A binder for YceD, the large ribosomal RNA subunit accumulation protein from Burkholderiales, faces a mixed chemical problem. The site combines oily side chains with acidic and basic ones, spread over helices, strands and loops. A small helical protein has to cover the greasy parts without burying a charge that has no partner.

The target, possibly one domain of the full protein, is: MPPRALTLFDFARSGGELHGRVSLPELHRLSELLSSTQGPPVQWALQGFQRERIGMRPQAMVTLQVRGALPLICQRCLQAMQYAVDETVDFRLVAEEPELTQAEIEAEDEALPAVHPVDVLTLIEDQLILALPIVPMHDVCPQRDAPEPTPSRTDEAPAEDRQHPFANLRDLLGDAKKKR

The starting design is a 66-residue minibinder: GDELIEEIEEVFKGFKSEDDLVAFLEWMEEEVLEAEKKDPEAAEKLKKILKKFLRDFLIYRRFRRQ

A model of the two together, with the target as the first chain:
């Protein structure tokens, strides 16, 4: 079981190493996004280290690796698929979350506020959610006669007719979309 | 730009539940699919920005209340 309150600055300073497995049902947020909770456990590894910086204190770092097979539904053929995840993320440990600037968007590592103990289970789950494809699809769909047109995305979706938290954002981004 | 980032950050402050996460992911899918029809390279930039916002949302929610 991943630690639920790990002091990452200390972990990085000591060069700590942890690894383990977590079952899909234990990942409650991720499970709501999957087609099933049936599947092998997710493997994870956490490594702490210091990265040298010229003329400065070393940067406390943590590397997280997650590896798994996630059940999803292909949006092309609407049949089950297994999505392979093998992700490595380098976290740069910081005192406060930085502003989301263009530099942070382009950074190769990720800032992670770590003054307080960190729930590694939540961190693992975050990386799995981030690894999900925005539009799940097989590379090659299982045997079907010529691929059908994708389900119409221009049909009125019932979700768009109901109130939900993104109503204002859609309106604002509709205007901004013209600028993209 | 910075105006889009500020608007997205305001929306994230209002997130209360797991339904908000699902709605955001559905919205991302729609926006990316529409962008891919017009300009695949712009769609890739949009994916990167949206994934970064999703990452920041997940970190922010872990650090702050639901």
């Amino acid at each position: 079981m991943p630690p639920r309150a790990l002091t990452l600055f200390d972990f990085a300073r000591s060069g700590g190493e942890l690894h383990g497995r977590v079952s899909l049902p234990e990942l409650h947020r991720l499970s709501e996004l999957l087609s099933s909770t049936q599947g092998p456990p997710v493997q994870w590894a956490l490594q702490g280290f210091q990265r040298e910086r010229i003329g400065m204190r070393p940067q406390a770092m943590v590397t997280l690796q997650v590896r798994g097979a996630l059940p999803l539904i292909c949006q092309r053929c609407l049949q089950a698929m297994q999505y392979a995840v093998d992700e490595t993320v380098d976290f740069r440990l910081v005192a406060e979350e930085p502003e989301l600037t263009q530099a942070e968007i382009e950074a190769e590592d990720e800032a992670l506020p770590a003054v307080h103990p960190v729930d590694v289970l939540t961190l693992i789950e975050d990386q799995l959610i981030l690894a999900l494809p925005i539009v799940p699809m097989h590379d090659v769909c299982p045997q079907r006669d010529a691929p059908e047109p994708t389900p119409s995305r221009t049909d009125e979706a019932p979700a768009e007719d109901r109130q939900h938290p993104f109503a204002n954002l859609r309106d604002l981004l509709g205007d901004a979309k013209k600028k993209r | 730009g910075d105006e889009l980032i500020e608007e997205i950050e305001e929306v994230f402050k209002g997130f209360k539940s797991e339904d908000d996460l699902v709605a955001f992911l559905e919205w991302m899918e729609e926006e990316v699919l529409e962008a891919e029809k017009k300009d695949p390279e712009a769609a890739e930039k949009l994916k990167k920005i949206l994934k970064k916002f999703l990452r920041d949302f997940l970190i922010y929610r872990r650090f702050r209340r639901q």

Nothing here is measured in a lab; structures and outcomes alike are computer predictions. Each round mutates the running best and is compared with it. Mutations are always in the binder.

## Round 1: Glu29

Does Glu29→Arg make a weaker or stronger partner? The glutamate, in the binder's second helix, rests against the target's Val135.

Stronger, the prediction says, and this becomes the running best. The binder shifts, Arg29 lies against the target's Gln75, and the binder's Val32 takes up Val135, though some contacts elsewhere are lost. Valine plausibly suits that oily spot better than an acid does.

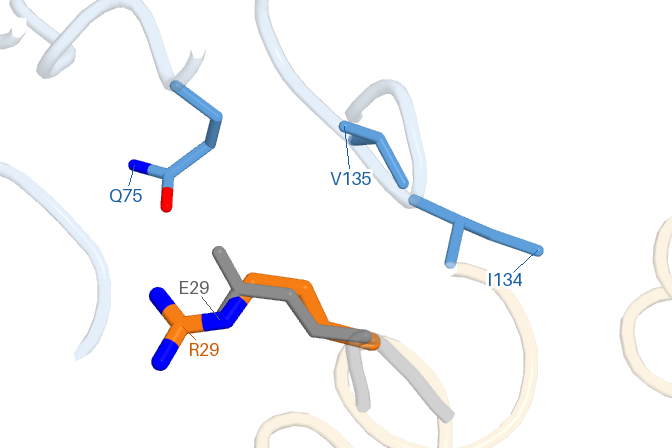
Glu29→Arg near the target's Gln75, Ile134 and Val135, with the old side chain gray, the new one orange and target residues blue. The close-ups each come from a single predicted structure, whose polar contacts are dashed; the description keeps to bonds found in a majority of the models.

## Round 2: Glu30

Is Glu30→Tyr worth synthesizing for tighter binding? This second-helix glutamate pairs with the target's Arg170 in the starting design, but now has no steady partner.

No, it is predicted to bind worse. The tyrosine reaches the target's Ala157 and Pro158 as the pose shifts, so a new contact need not be a gain.

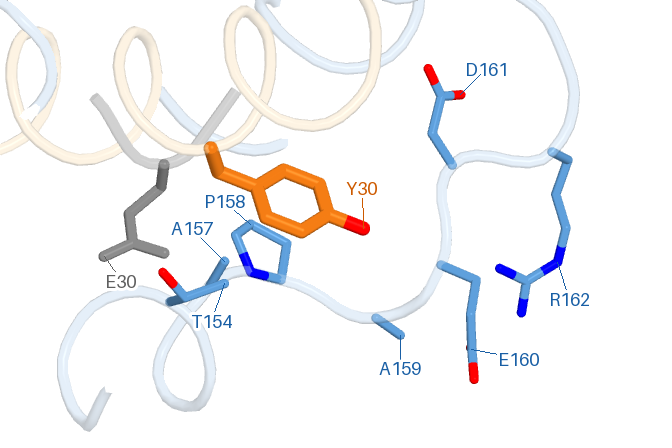
Glu30→Tyr beside the target's Thr154 and the stretch from Ala157 to Arg162.

## Round 3: Leu4 and Glu31

Is Leu4→Phe with Glu31→Asn beneficial, detrimental or neutral? Leu4, in the first helix, sits on the target's Leu172, while Glu31, in the second, has no lasting contact.

Detrimental, as modelled. The binder moves and neither new residue holds on to the target. Losing the leucine pairing may matter, but the two mutations cannot be separated.

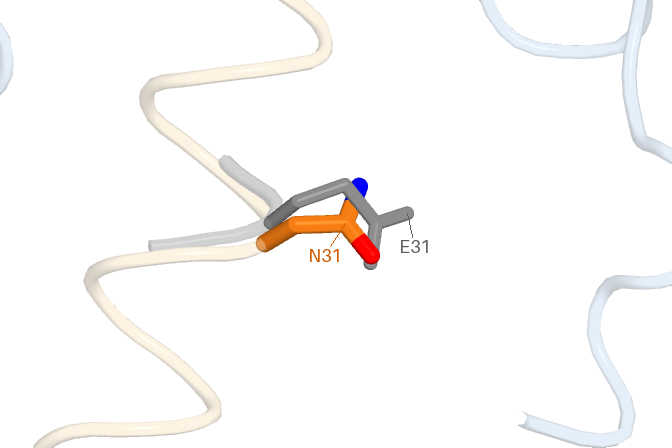
Glu31→Asn, with no target residue close enough to draw.

## Round 4: Leu58

Does Leu58→Met harm binding? This third-helix leucine nestles against Asp126, Ile129 and Leu130 on a target helix.

Yes, the predicted harm is large, and no reliable pose emerges. Methionine is also hydrophobic but is unbranched and more flexible, which suggests that this spot reads shape as well as greasiness.

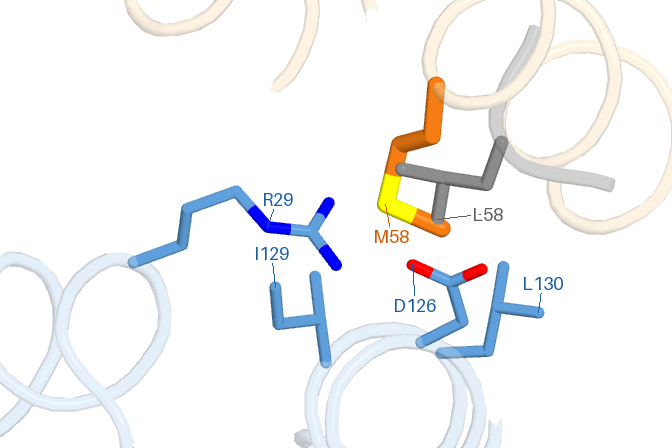
Leu58→Met with the target's Arg29, Asp126, Ile129 and Leu130.

## Round 5: Glu31 and Leu58

Do Glu31→Asp and Leu58→Glu strengthen or weaken the complex? Glu31 has no regular partner, and Leu58 lies on the target's Asp126, Ile129 and Leu130.

They weaken it greatly in the prediction, which cannot place the binder with confidence. An acid among oily residues and beside Asp126 is the natural suspect, although Asp31 may contribute.

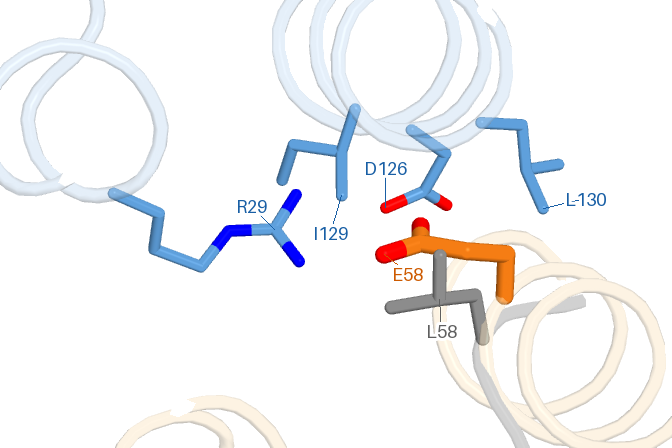
Leu58→Glu, overlaid on the earlier pose, with the target's Arg29, Asp126, Ile129 and Leu130.

## Round 6: Glu34

Would Glu34→Thr be worth making? The glutamate sits in the second helix without a steady hold on the target.

No, binding is expected to be worse. Threonine finds no partner either, and the binder actually gains contacts elsewhere, so the interface does not explain the loss. Threonine's poorer fit to helices is one possibility.

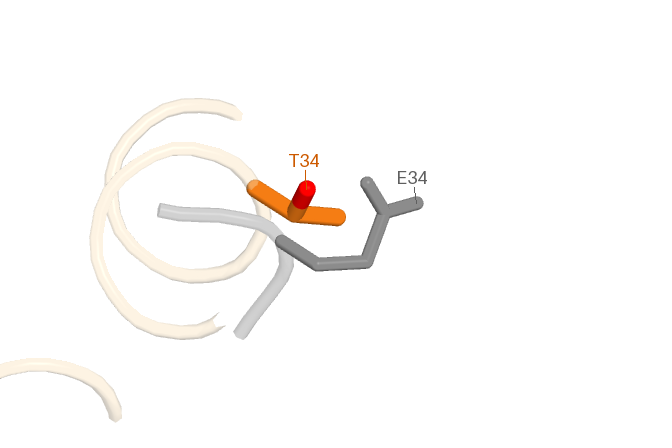
Glu34→Thr, with no target residue in drawing range.

## Round 7: Arg29 and Ile59

Does Arg29→Tyr with Ile59→Leu help, hurt or change nothing? The binder's Arg29 leans on the target's Gln75, while Ile59, in the third helix, makes no consistent contact.

It hurts badly by prediction, leaving no trustworthy pose. A rigid ring may fit poorly where flexible arginine lay, but Leu59 could share the blame.

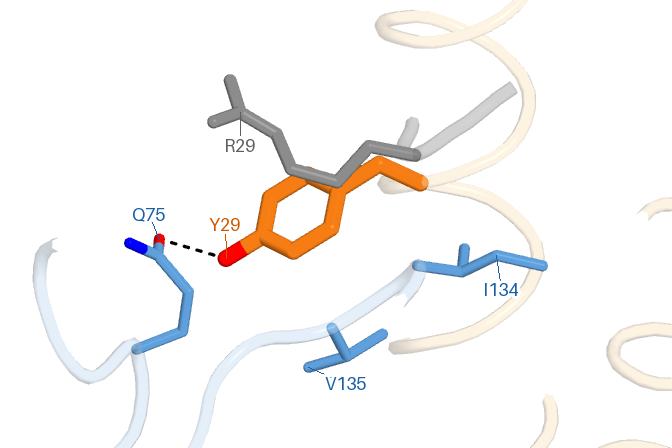
Arg29→Tyr near the target's Gln75, Ile134 and Val135.

## Round 8: Glu31 and Leu54

Is Glu31→Arg with Leu54→Tyr deleterious? Glu31 has no stable contact, while Leu54, in the third helix, presses on the target's Leu130.

Yes, severely so in the model, and the binder's placement becomes uncertain. Tyrosine may be too bulky and polar for a leucine-to-leucine contact, though the charge reversal at 31 is not tested alone.

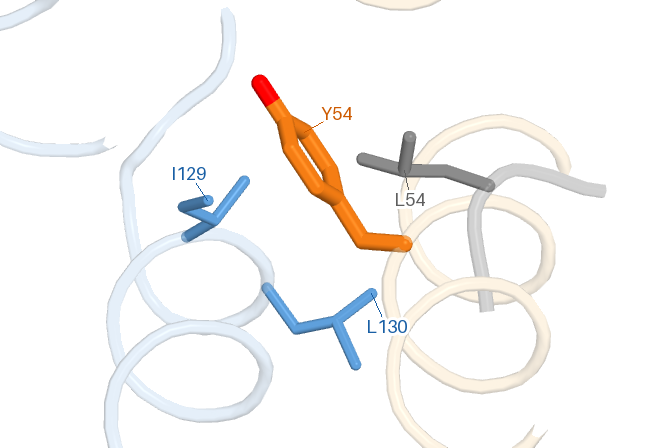
Leu54→Tyr, overlaid on the earlier pose, with the target's Ile129 and Leu130.

## Round 9: Gly14

Is the Gly14→Arg variant a weaker or stronger partner? The glycine, in the first helix, has no steady contact with the target.

Stronger, by prediction, and it becomes the running best. Arg14 only grazes the target's Pro165, but the pose shifts, bringing the binder's Leu21 onto Ile129 and its Arg55 against Glu110. The gain may be indirect, since arginine favors a helix far more than glycine does.

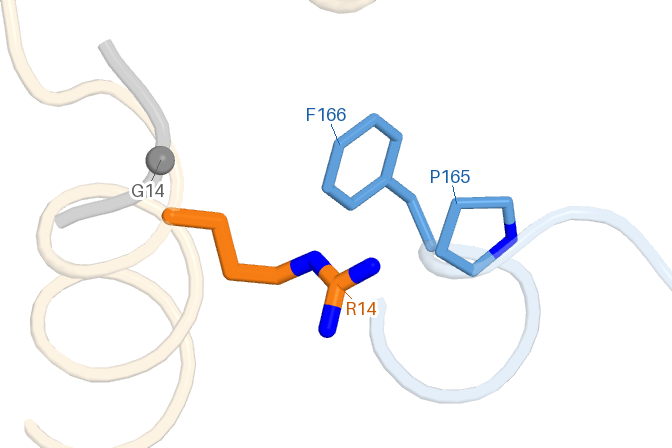
Gly14→Arg beside the target's Pro165 and Phe166.

## Round 10: Phe15

Does Phe15→Leu merit synthesis? This first-helix ring touches the target's Phe166 in the starting design, but has no steady partner in the running best.

No, it is predicted to bind far worse. Leucine makes no lasting contact, the pose moves, and the binder's Glu18 loses its salt bridge to the target's Arg29. Perhaps the ring supports the binder's own fold.

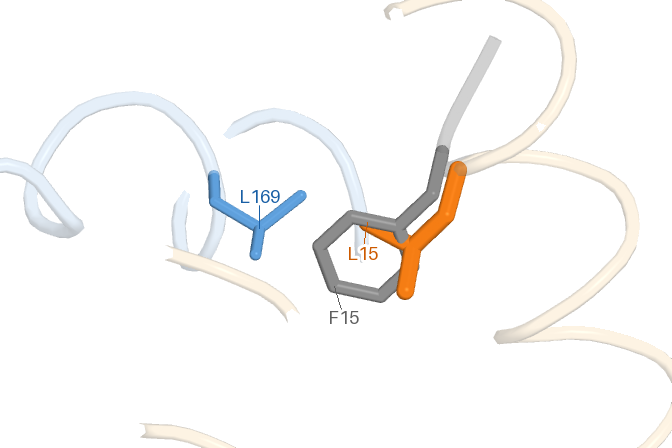
Phe15→Leu near the target's Leu169.

## Round 11: Glu9

Is Glu9→Lys good, bad or neutral for binding? The glutamate lies in the first helix and does not engage the target.

Neutral, as computed, so the running best stays. Lysine is just as unengaged, which probably explains why reversing the charge matters so little.

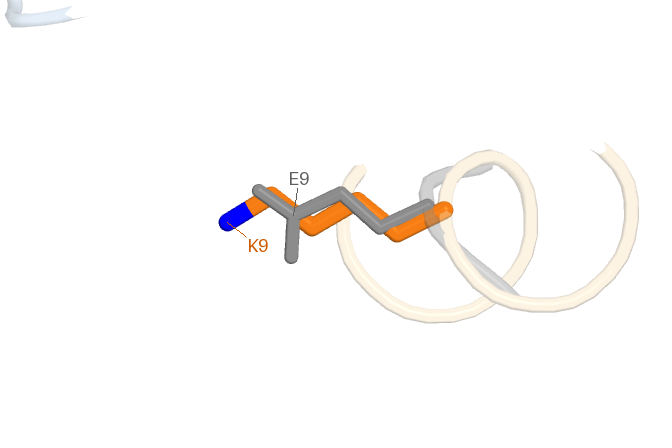
Glu9→Lys, with no target residue near enough to show.

## Round 12: Trp27 and Lys38

Do Trp27→Phe and Lys38→Ser damage binding? Both are in the second helix, where Trp27 meets the target's Phe166 and Lys38 has no fixed partner.

Yes, the predicted damage is large. Phe27 still reaches Phe166 and Ser38 stays free, but the pose shifts. Despite some new contacts, the binder's Leu21 and Val32 come off Ile129 and Val135. The smaller ring may seat the helix differently, or serine may weaken it.

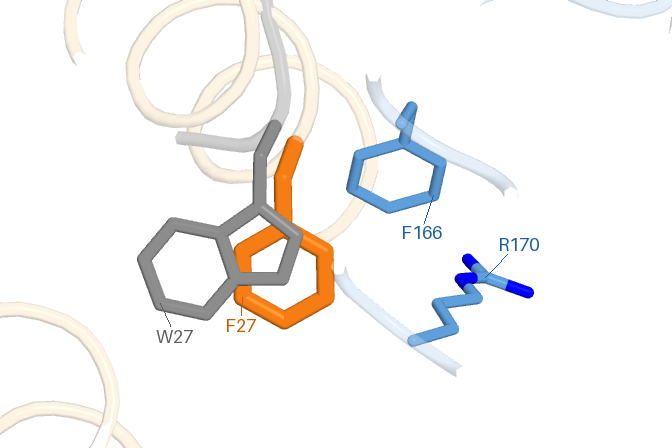
Trp27→Phe with the target's Phe166 and Arg170.

## Round 13: Arg14

Does Arg14→Asn make a stronger or weaker partner? The first-helix arginine just brushes the target's Pro165.

Weaker, the model suggests. Asparagine has no steady contact, the binder shifts, and its Glu18 again parts from the target's Arg29. Like glycine, asparagine is a poor helix former, which fits the idea that this position works through the binder's shape.

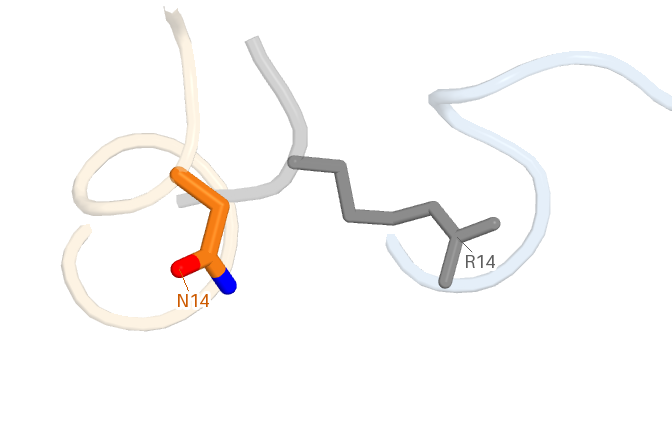
Arg14→Asn, with no target residue close enough to appear.

## Round 14: Leu25 and Ile59

Is Leu25→Met with Ile59→Arg worth synthesizing? Leu25, in the second helix, rests on the target's Leu33. Ile59, in the third, now skims the target's Phe91, Leu112, Asp126 and Gln127.

Yes, tighter binding is predicted, and both mutations join the running best. Met25 keeps the Leu33 contact, and Arg59 forms a salt bridge with the target's Glu97. That charge pair is an appealing explanation, but neither mutation is tested alone. The binder's Glu18 loses its bridge here too, so that bridge seems dispensable.

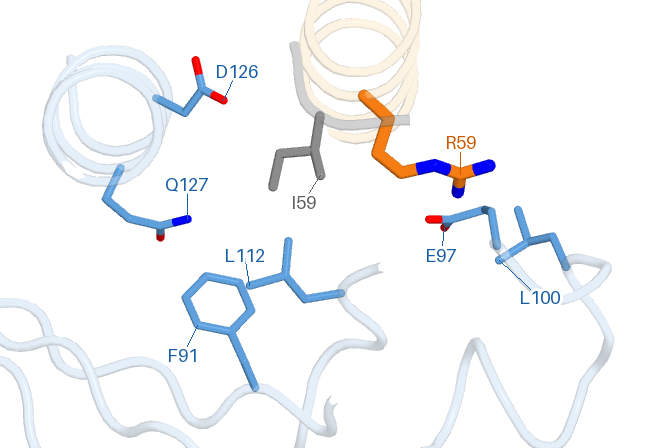
Ile59→Arg among the target's Phe91, Glu97, Leu100, Leu112, Asp126 and Gln127.

## Round 15: Lys47

Is Lys47→Glu beneficial, detrimental or neutral? This third-helix lysine lies along the target's Ile134.

Neutral in the prediction, and it is not kept. Glutamate lies on Ile134 as well, so the contact probably uses the carbon stem that both residues share.

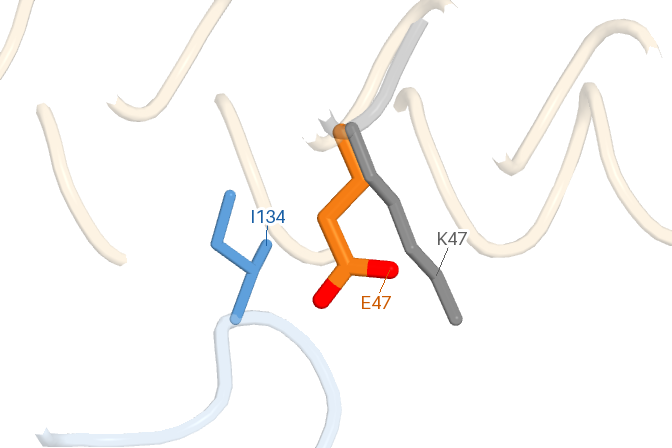
Lys47→Glu against the target's Ile134.

## Round 16: Lys51

Is Lys51→Ser harmful? This third-helix lysine hydrogen-bonds to the target's backbone at Leu130 and Leu132 and leans on Ile134.

Yes, predicted binding is weaker. The pose shifts, and serine makes only glancing contact with Leu130 and Ile134. It is presumably too short to replace the hydrogen bonds.

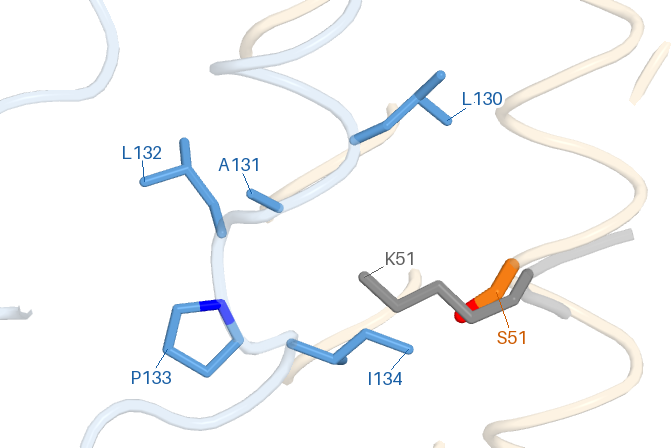
Lys51→Ser beside the target's Leu130 through Ile134.

## Round 17: Leu58

Does Leu58→Lys give a weaker or stronger partner? The leucine still sits on the target's Asp126, Ile129 and Leu130.

Much weaker, as modelled. The pose shifts, and the lysine ends up near the like charge of the target's Arg29 instead of pairing with Asp126. As with methionine and glutamate, the loss of leucine's branched, oily shape is the likely common cause.

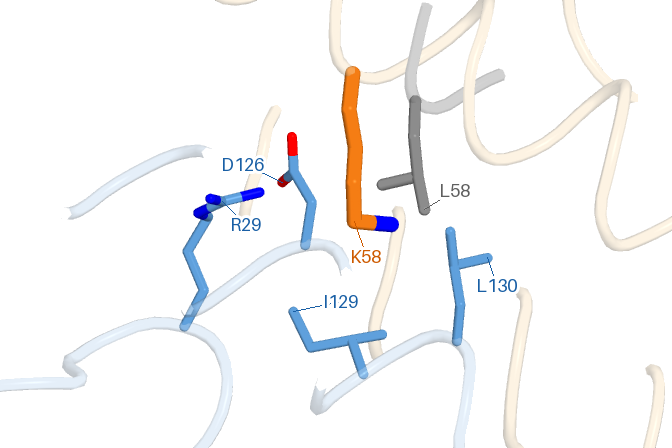
Leu58→Lys with the target's Arg29, Asp126, Ile129 and Leu130.

## The resulting design

The overall best comes from round 14 and carries Gly14→Arg, Leu25→Met, Glu29→Arg and Ile59→Arg. It is predicted to bind far better than the start, with a confidently modelled interface.

Its sequence is: GDELIEEIEEVFKRFKSEDDLVAFMEWMREEVLEAEKKDPEAAEKLKKILKKFLRDFLRYRRFRRQ

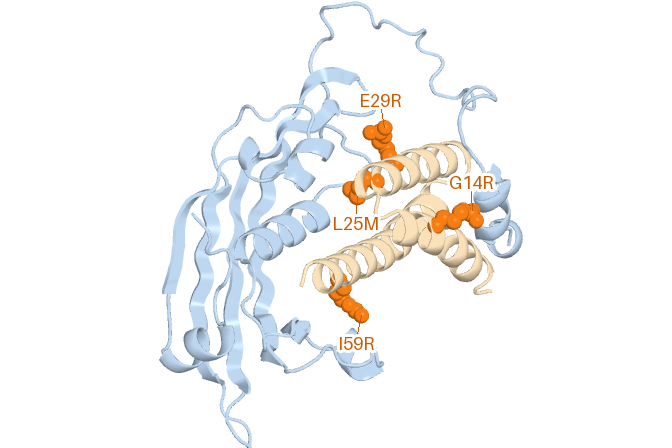
The final complex, with the target pale blue, the binder pale orange and the side chains that differ from the start as orange spheres.

## What this target wants

The predictions favor a hydrophobic center on the target's Ile129 and Leu130, covered by binder leucines at 21, 54 and 58. Position 58 looks especially exacting, since even methionine fares badly. Next to it they favor a long hydrogen-bond donor, Lys51, reaching the target's backbone. Further oily contacts put the binder's Met25 on Leu33, Val32 on Ile134 and Val135, and Trp27 on Phe166 and Leu169.

Around that center, the favored design answers the target's acids with arginines: Arg55 with Glu110, Arg59 with Glu97, and Arg62 with Glu110 and Asp126. Arginine is also preferred at binder positions 14 and 29, while either charge seems acceptable at 9 and 47.

The predictions argue against charge at 58, a short side chain at 51 and, less certainly, extra bulk at 54 or a smaller ring at 27. They also discourage treating residues without steady contacts as free to change, since replacing the binder's Phe15, Glu30 or Glu34 lowers predicted binding.